Side-chain changes in a minibinder against a diatom Arf-GAP domain

The surface covered by the binder comprised a short stretch of helix, parts of neighboring strands, and a loop in which a methionine lay among acidic residues. It belonged to an Arf-GAP domain-containing protein from Bacillariophycidae, and the binder, 63 residues long, met it with two helices. All structures and effects on binding described here were computed, and none was measured in an experiment.

Target sequence: MASAELEAKRCHSEKISSYPSFPPACLALLKSIEGNDRCIDCGGRDPQWAAVSFGALVCLQCSGHHRSLGVQVSRVRSIEMDEWKLDEVIAMLEGGNEQLGTFFLRHALTVEACVVKKNKAINKENVMRLRYKTKAAQFYRQQMQLHATSVLESGPYRGREMARRKKRPSATRRNSE

Starting binder sequence: SINVTPEEARILMPIVRREAKATMRAADRALARGGPAGRRAAERALRRLDGLQTIFRQLRAVL

Structure prediction before any mutation:
């Protein structure tokens, strides 16, 4: 009870934080992330929609495919026209289309890998949509959610590099304290 | 190329945003209904979102 109450009090000011759009101060950073100039699914330029569950940018048409998967699989937001919570912003800044693309490559979930499979009659659009329902993709989604929550609970966001260092600082630096 | 003042853009942007959110909900409902009618309704909603996004970007550029 006491630790849950303390956690609720610590999250209160951050839970109140709701942005009317993706924060403009974060847009340059978001767009600078490797792969984010192209839709993760179709490669279309300047994607303005987010598959927030995967920290990924998609074009309008591919965002429709993500909506058809349902919110349990993929949550969709418009960069410019939706409200954003801080944990959703963190997920986008900690994710990125190159990171997700590399994960898909490692798990044979790229378009190229699916074409090698026997069923060439499968619509490319269905392959790009259905890969998100796989156990591998849902594991990625879960890890993104856990990571974004951990980063948010560690205090003010100070950049992608600092966020990845917080969980395991160097033991030698701690011993010098 | 939208011809409005910055004051007019500030008035219109929340209206466009509100309509976009309603249109997103309509897309979700159409996809939940399913079938050819649901798919056509979802496609109409996505085309409307495309137009609203274009208008929103034009309004922001004035500011």
């Amino acid at each position: 009870m006491a630790s849950a109450e303390l956690e609720a009090k610590r999250c209160h000011s951050e839970k109140i934080s709701s942005y009317p759009s993706f924060p403009p101060a974060c847009l340059a950073l978001l767009k600078s992330i490797e792969g984010n100039d192209r839709c993760i699914d179709c490669g279309g330029r300047d994607p303005q929609w987010a598959a927030v569950s995967f920290g990924a940018l998609v074009c309008l048409q591919c965002s429709g495919h993500h909506r058809s998967l349902g919110v349990q699989v993929s949550r969709v937001r418009s960069i410019e026209m939706d409200e954003w919570k801080l944990d959703e912003v963190i997920a986008m800044l900690e994710g990125g289309n190159e990171q997700l693309g590399t994960f898909f490559l490692r798990h044979a979930l790229t378009v190229e890998a699916c074409v090698v499979k026997k069923n060439k009659a499968i619509n490319k659009e269905n392959v790009m949509r259905l890969r998100y329902k796989t156990k591998a993709a849902q594991f990625y989604r879960q890890q993104m959610q856990l990571h974004a929550t951990s980063v948010l609970e560690s205090g003010p966001y100070r950049g992608r590099e600092m966020a990845r260092r917080k969980k395991r600082p160097s033991a030698t630096r701690r011993n010098s304290e | 190329s939208i011809n409005v003042t910055p004051e007019e853009a500030r008035i219109l942007m929340p209206i466009v945003r509100r309509e976009a959110k309603a249109t997103m909900r309509a897309a979700d409902r159409a996809l939940a209904r399913g079938g050819p009618a649901g798919r056509r309704a979802a496609e109409r909603a996505l085309r409307r979102l495309d137009g609203l996004q274009t208008i929103f970007r034009q309004l922001r550029a004035v500011l």

Each variant was built on the current lead, the best design up to that point, and compared with it. All changes were made in the binder.

The first variant had arginine in place of Gln53 and lysine in place of Arg60, both in the second helix. Gln53 had hydrogen-bonded to target Trp49 and touched Met81, while Arg60 had formed a salt bridge with target Glu80. Swapped into the starting design, the pair was predicted to impair binding severely. No reliable bound arrangement emerged, so contacts could not explain the loss.

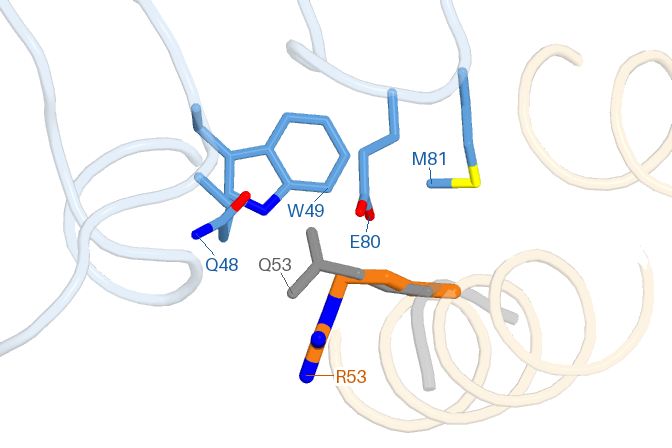
Arginine in place of Gln53, with the old side chain gray, the new one orange, and target Gln48, Trp49, Glu80 and Met81 blue. In every panel, a dashed line is a polar contact in that particular model; the discussion ignores those that don't recur across predictions.

Glutamate in place of Leu31, which lay in the first helix against target Arg67 and Ser68, was combined with leucine in place of Gln53, the partner of target Trp49. The modeled hold on the target loosened. Glu31 kept the same neighbors, and Leu53 touched target Gln48, Glu80 and Met81 but could not hydrogen-bond to Trp49. Either reversal of polarity may have been responsible.

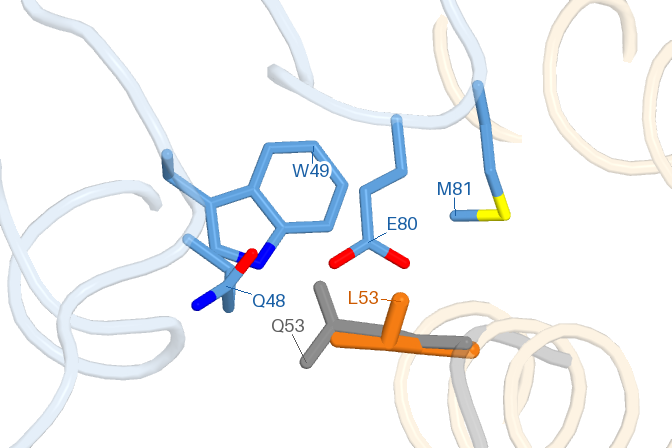
Leucine in place of Gln53, beside target Gln48, Trp49, Glu80 and Met81.

The next variant carried valine in place of Leu49, a second-helix residue resting on target Trp49, and glutamate in place of Arg60, the partner of target Glu80. Predicted affinity fell sharply. The binder could not be placed with confidence, leaving repulsion from target Glu80 as only a possible cause.

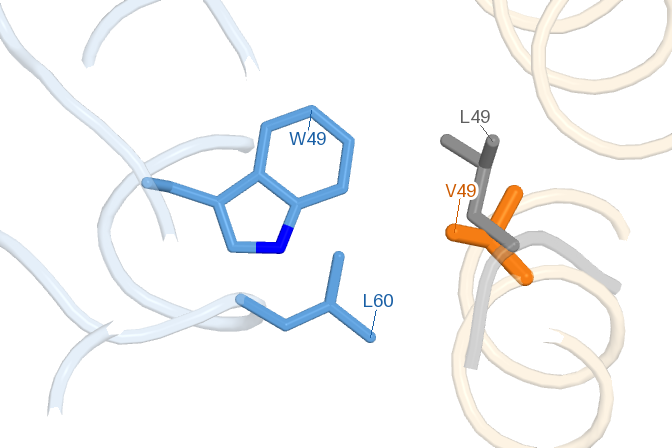
Valine in place of Leu49, near target Trp49 and Leu60.

Serine in place of Met24 came with glutamine in place of Glu43. Met24, in the first helix, had touched target Trp49, Arg67, Met81 and Asp82, whereas Glu43, in the second, had no stable partner. Together the changes improved predicted binding, and both were carried forward. Ser24 hydrogen-bonded to target Arg67, and Gln43 grazed target Gln61. A polar residue at 24 may have suited its charged surroundings better, although the two effects were not separated.

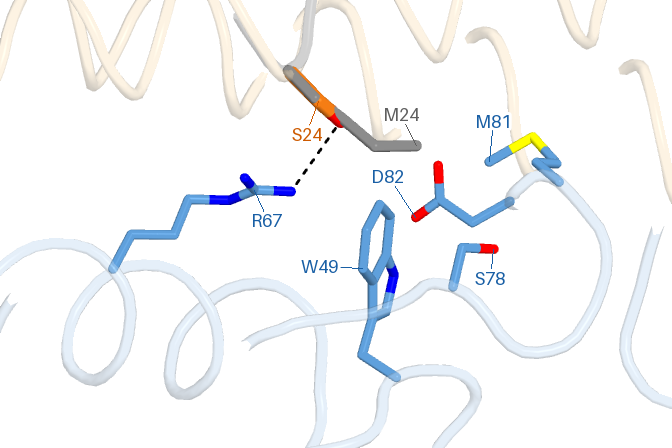
Serine in place of Met24, with target Trp49, Arg67, Met81 and Asp82.

Phenylalanine in place of Ala20, a first-helix neighbor of target Met81, was paired with tyrosine in place of Arg60, which bridged to target Glu80. The binder's computed grip weakened. Phe20 reached target Trp49, Ser78 and Met81, but Tyr60 made no lasting contact, and binder Gln53 lost its hydrogen bond to target Trp49. The added packing perhaps failed to offset the lost polar interactions.

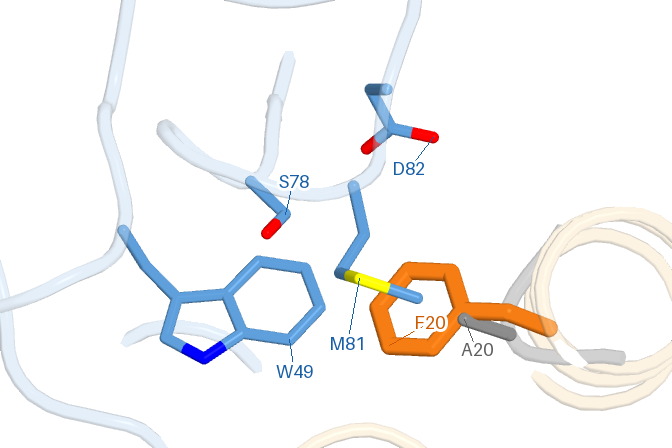
Phenylalanine in place of Ala20, with target Trp49, Ser78, Met81 and Asp82.

Another variant had asparagine in place of Ala20 and phenylalanine in place of Leu31. The alanine had touched target Met81, and the leucine target Arg67 and Ser68. Expected affinity rose, and this became the current lead. Asn20 hydrogen-bonded to target Asp82 and the backbone of Met81, while Phe31 kept the leucine's contacts and added target Gly64. Either the new bonds or the broader packing could have supplied the gain.

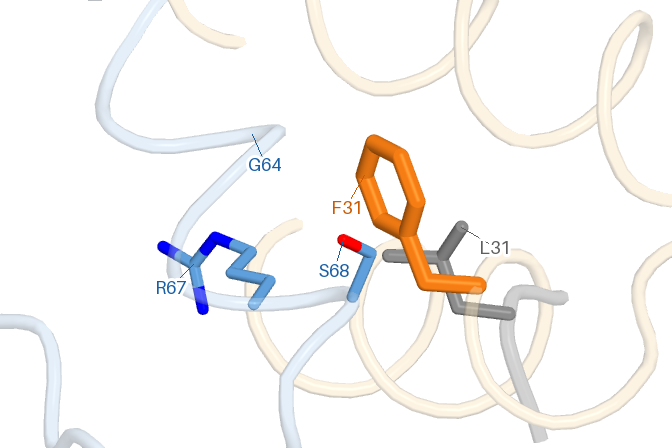
Phenylalanine in place of Leu31, beside target Gly64, Arg67 and Ser68.

Leucine in place of Phe31, which covered target Gly64, Arg67 and Ser68, was tried with arginine in place of Asp50, a second-helix neighbor of target Leu60. In the current lead, these changes greatly impaired modeled binding. Leu31 fell short of target Gly64, while Arg50 still touched target Leu60. The charge reversal may have contributed, but the contacts did not account for so large a loss.

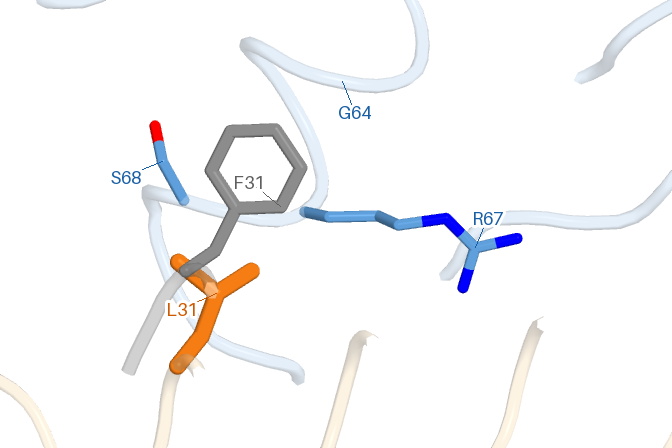
Leucine in place of Phe31, beside target Gly64, Arg67 and Ser68.

Isoleucine in place of Ala27 enlarged a first-helix residue that lay against target Arg67. The predicted hold was about the same, and the lead was retained. Ile27 kept that contact, while binder Phe31 lost touch with target Gly64, suggesting that moderate bulk fitted here without net benefit.

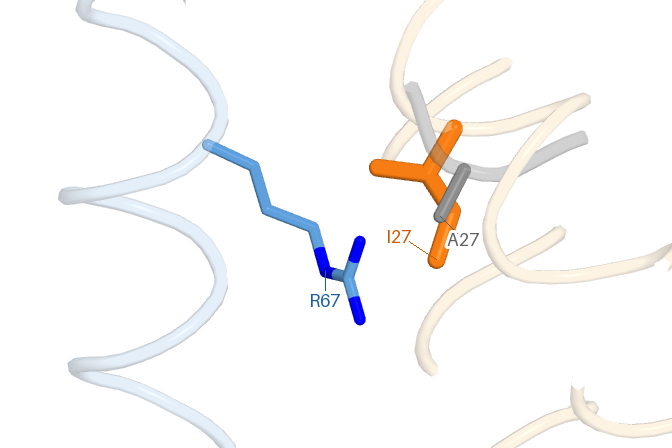
Isoleucine in place of Ala27, next to target Arg67.

Glutamine in place of Phe31 exchanged the ring lying over target Gly64, Arg67 and Ser68 for an amide. Computed affinity declined. Gln31 still touched target Arg67 and Ser68 and hydrogen-bonded to the backbone of Gly64. The site probably favored a nonpolar side chain, since an amide must give up bonds to water in order to pack.

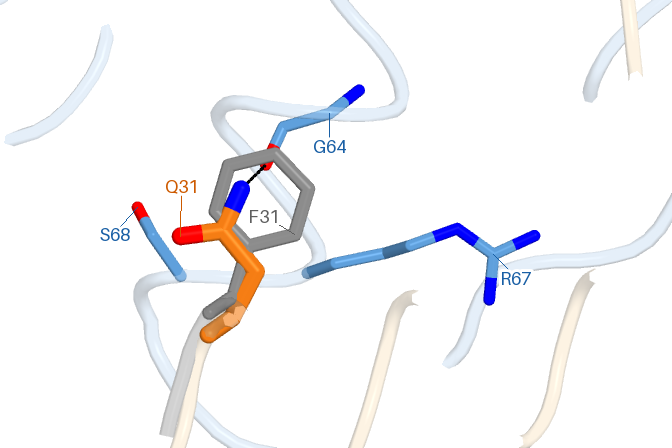
Glutamine in place of Phe31, with target Gly64, Arg67 and Ser68.

Alanine in place of Asn20 removed the side chain that hydrogen-bonded to target Met81 and Asp82. The change left predicted binding essentially unaltered, and Asn20 stayed in the lead. Ala20 simply rested against target Met81. The two hydrogen bonds thus appeared to add little, pointing to Phe31 as the likelier source of the gain when it and Asn20 entered together.

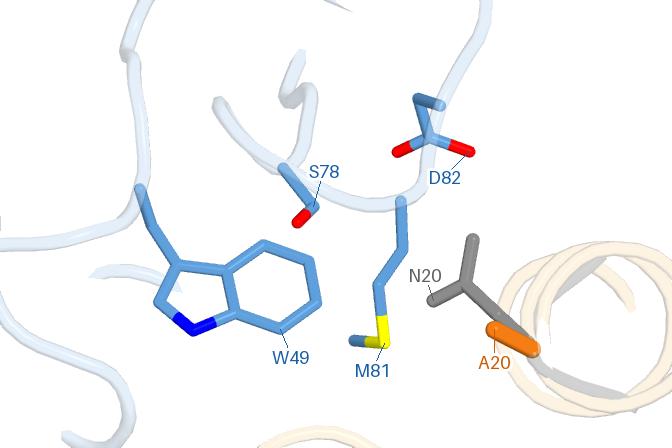
Alanine in place of Asn20, with target Trp49, Ser78, Met81 and Asp82.

Threonine in place of Gln43, which grazed target Gln61, accompanied isoleucine in place of Leu49, which leaned on target Trp49. The modeled hold was roughly unchanged, and neither change was kept. Thr43 had no consistent partner, and Ile49 preserved the contact with target Trp49, as might be expected of an aliphatic residue of the same size.

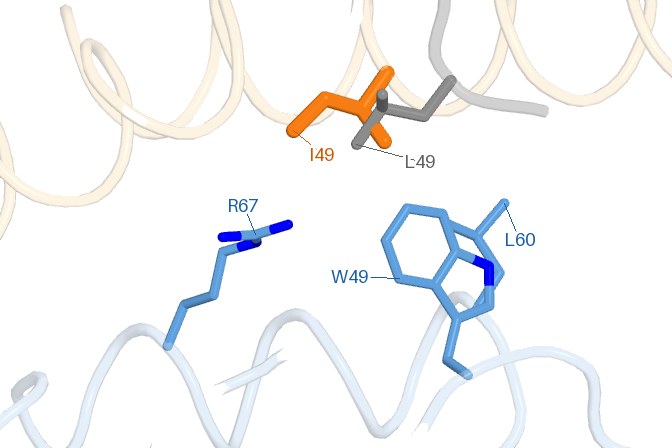
Isoleucine in place of Leu49, near target Trp49, Leu60 and Arg67.

Tyrosine in place of Ala27 put a ring where a methyl group had met target Arg67. Predicted affinity dropped steeply. Tyr27 touched target Arg67 and hydrogen-bonded to the backbone of Gly64, but binder Phe31 lost contact with both. The ring probably crowded a space that could accommodate alanine or isoleucine.

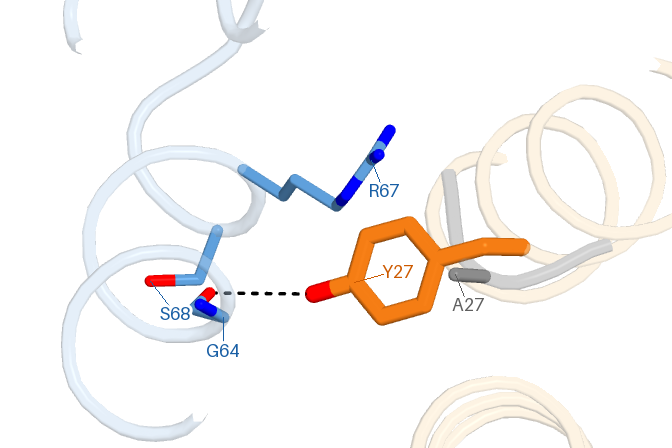
Tyrosine in place of Ala27, with target Gly64, Arg67 and Ser68.

Valine was then put in place of both Asp50, which touched target Leu60, and Phe56, which extended from the second helix over target Glu80 and Met81. The pair reduced computed binding. Both valines kept those partners, although binder Gln53 lost a hydrogen bond to target Glu80. Thinner coverage of the target loop was one plausible cause, but removal of the charge at 50 could also have mattered.

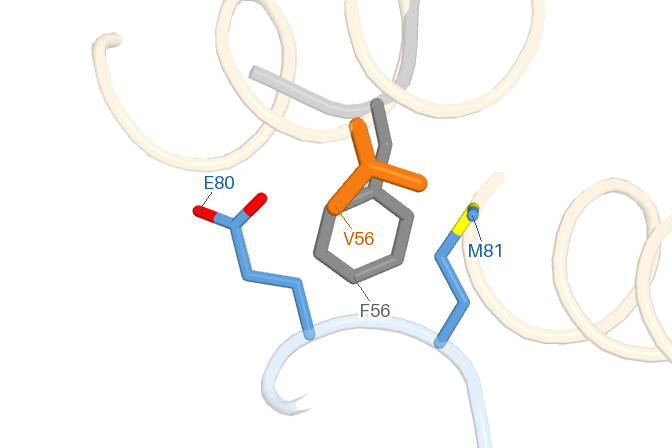
Valine in place of Phe56, beside target Glu80 and Met81.

Glutamate in place of Ser24, by now only brushing target Arg67, was combined with histidine in place of Leu46, a second-helix residue against target Gly64. The expected hold slackened. Glu24 formed a salt bridge with target Arg67 but sat near the like charge of Asp82, and His46 only skimmed target Leu60, Gln61 and Gly64. Repulsion, poorer packing or both may have outweighed the bridge.

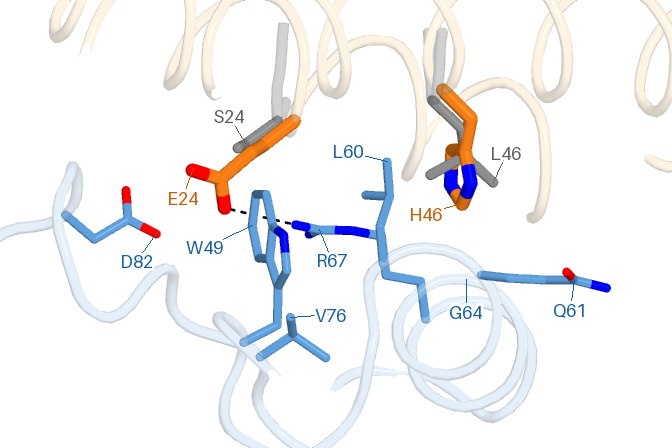
Glutamate in place of Ser24 and histidine in place of Leu46, with target Trp49, Leu60, Gln61, Gly64, Arg67 and Asp82.

Proline in place of Phe31 again altered the residue covering target Gly64, Arg67 and Ser68. Modeled affinity stayed about level, and Phe31 was retained. Pro31 touched only target Ser68, while binder Arg57 gained packing against target Glu80. The contacts did not readily explain this tolerance, particularly as proline tends to disturb helices.

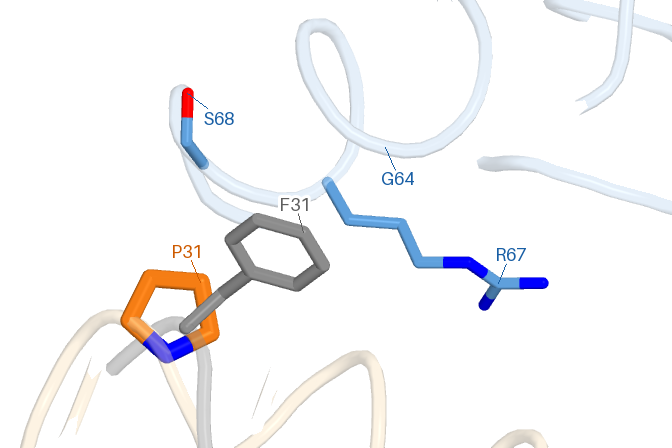
Proline in place of Phe31, with target Gly64, Arg67 and Ser68.

Leucine in place of Arg17 was tested with tyrosine in place of Leu46. From the first helix, Arg17 had hydrogen-bonded to the target backbone at Pro20 and Glu80, while Leu46 had touched target Gly64. These changes were predicted to weaken binding greatly. Leu17 met target Met81 but made neither bond, and Tyr46 lay on target Leu60 and Gly64, bonding to the latter's backbone. Losing the arginine or adding bulk at 46 could have been responsible.

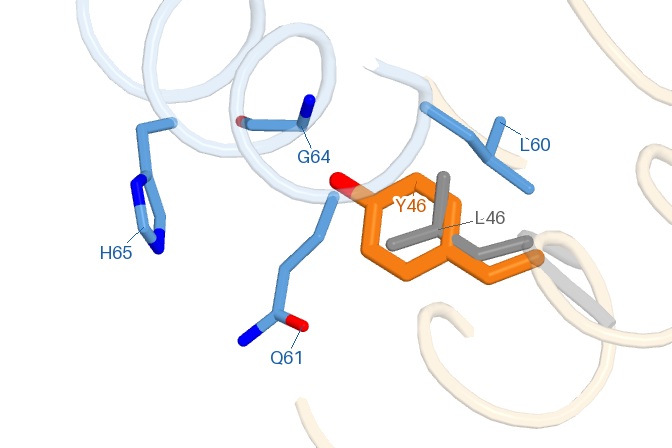
Tyrosine in place of Leu46, near target Leu60, Gln61, Gly64 and His65.

Glutamine in place of Ser24 lengthened a side chain that scarcely reached target Arg67. The predicted hold tightened, and the variant became the current lead. Gln24 lay against target Trp49 and hydrogen-bonded to both Arg67 and Asp82, while binder Gln43 gained a hydrogen bond to target Gln61. A neutral amide can both donate and accept hydrogen bonds, which likely let it engage the opposite charges without the repulsion that glutamate faced.

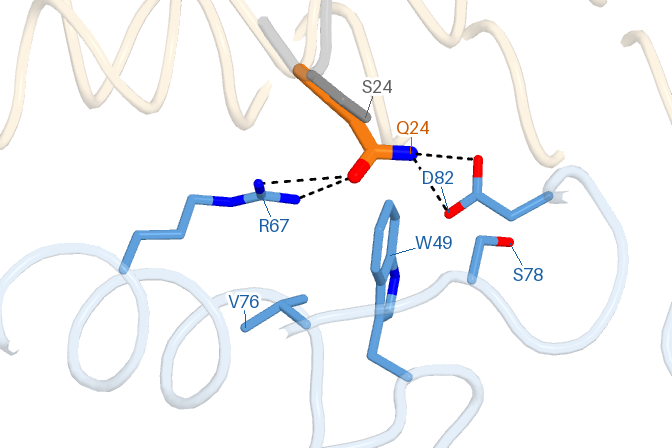
Glutamine in place of Ser24, with target Trp49, Arg67, Val76, Ser78 and Asp82.

Tyrosine in place of Leu49 changed a residue now nestled against target Trp49 and Leu60. Computed affinity fell by a large margin. Tyr49 kept both partners and hydrogen-bonded to target Arg67, but binder Gln24 lost its contacts with target Trp49 and Arg67. The larger side chain apparently displaced the glutamine from its site.

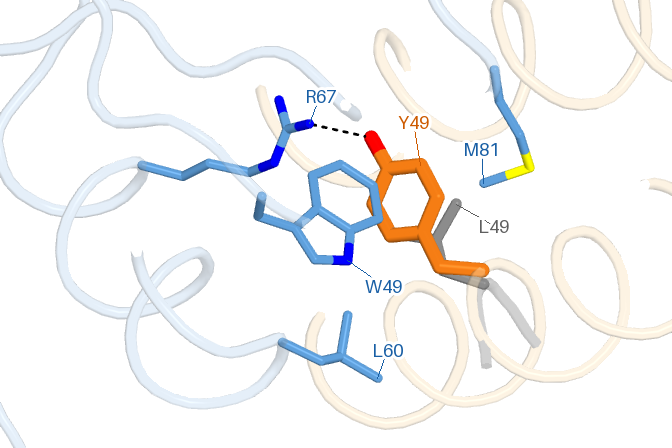
Tyrosine in place of Leu49, with target Trp49, Leu60, Arg67 and Met81.

The best design overall carried asparagine in place of Ala20, glutamine in place of both Met24 and Glu43, and phenylalanine in place of Leu31. Its interface was modeled with confidence, and its predicted binding was far better than that of the start.

Final binder sequence: SINVTPEEARILMPIVRRENKATQRAADRAFARGGPAGRRAAQRALRRLDGLQTIFRQLRAVL

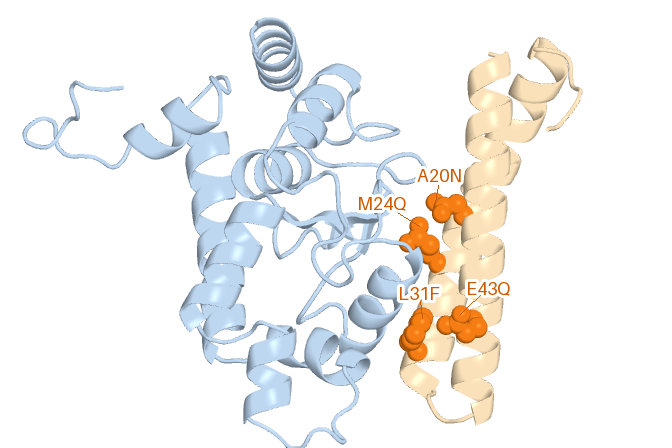
The final complex, with the target pale blue, the binder pale orange, and side chains that differ from the start as orange spheres.

On the binder's first helix, the predictions favored a neutral polar residue at 24, best of all a glutamine spanning target Arg67 and Asp82. They preferred a nonpolar residue at 31, with phenylalanine covering the target helix, although proline did about as well. Alanine or isoleucine served at 27, and asparagine or alanine at 20. On the second helix, they favored leucine or isoleucine at 49, against target Trp49. Binder Asp28, which was never varied, supplied a salt bridge to target Arg67.

With less certainty, because the evidence came from paired changes, the predictions supported keeping binder Arg17 for bonding to the target backbone, Leu46 and Asp50 against target Leu60, and Gln53, Phe56 and Arg60 along the target loop bearing Glu80 and Met81. They disfavored tyrosine at 27 or 49, glutamine at 31, and possibly acidic residues facing target Glu80 or Asp82. An added hydrogen bond was no assurance of better predicted binding, especially when it cost a neighboring residue its contacts.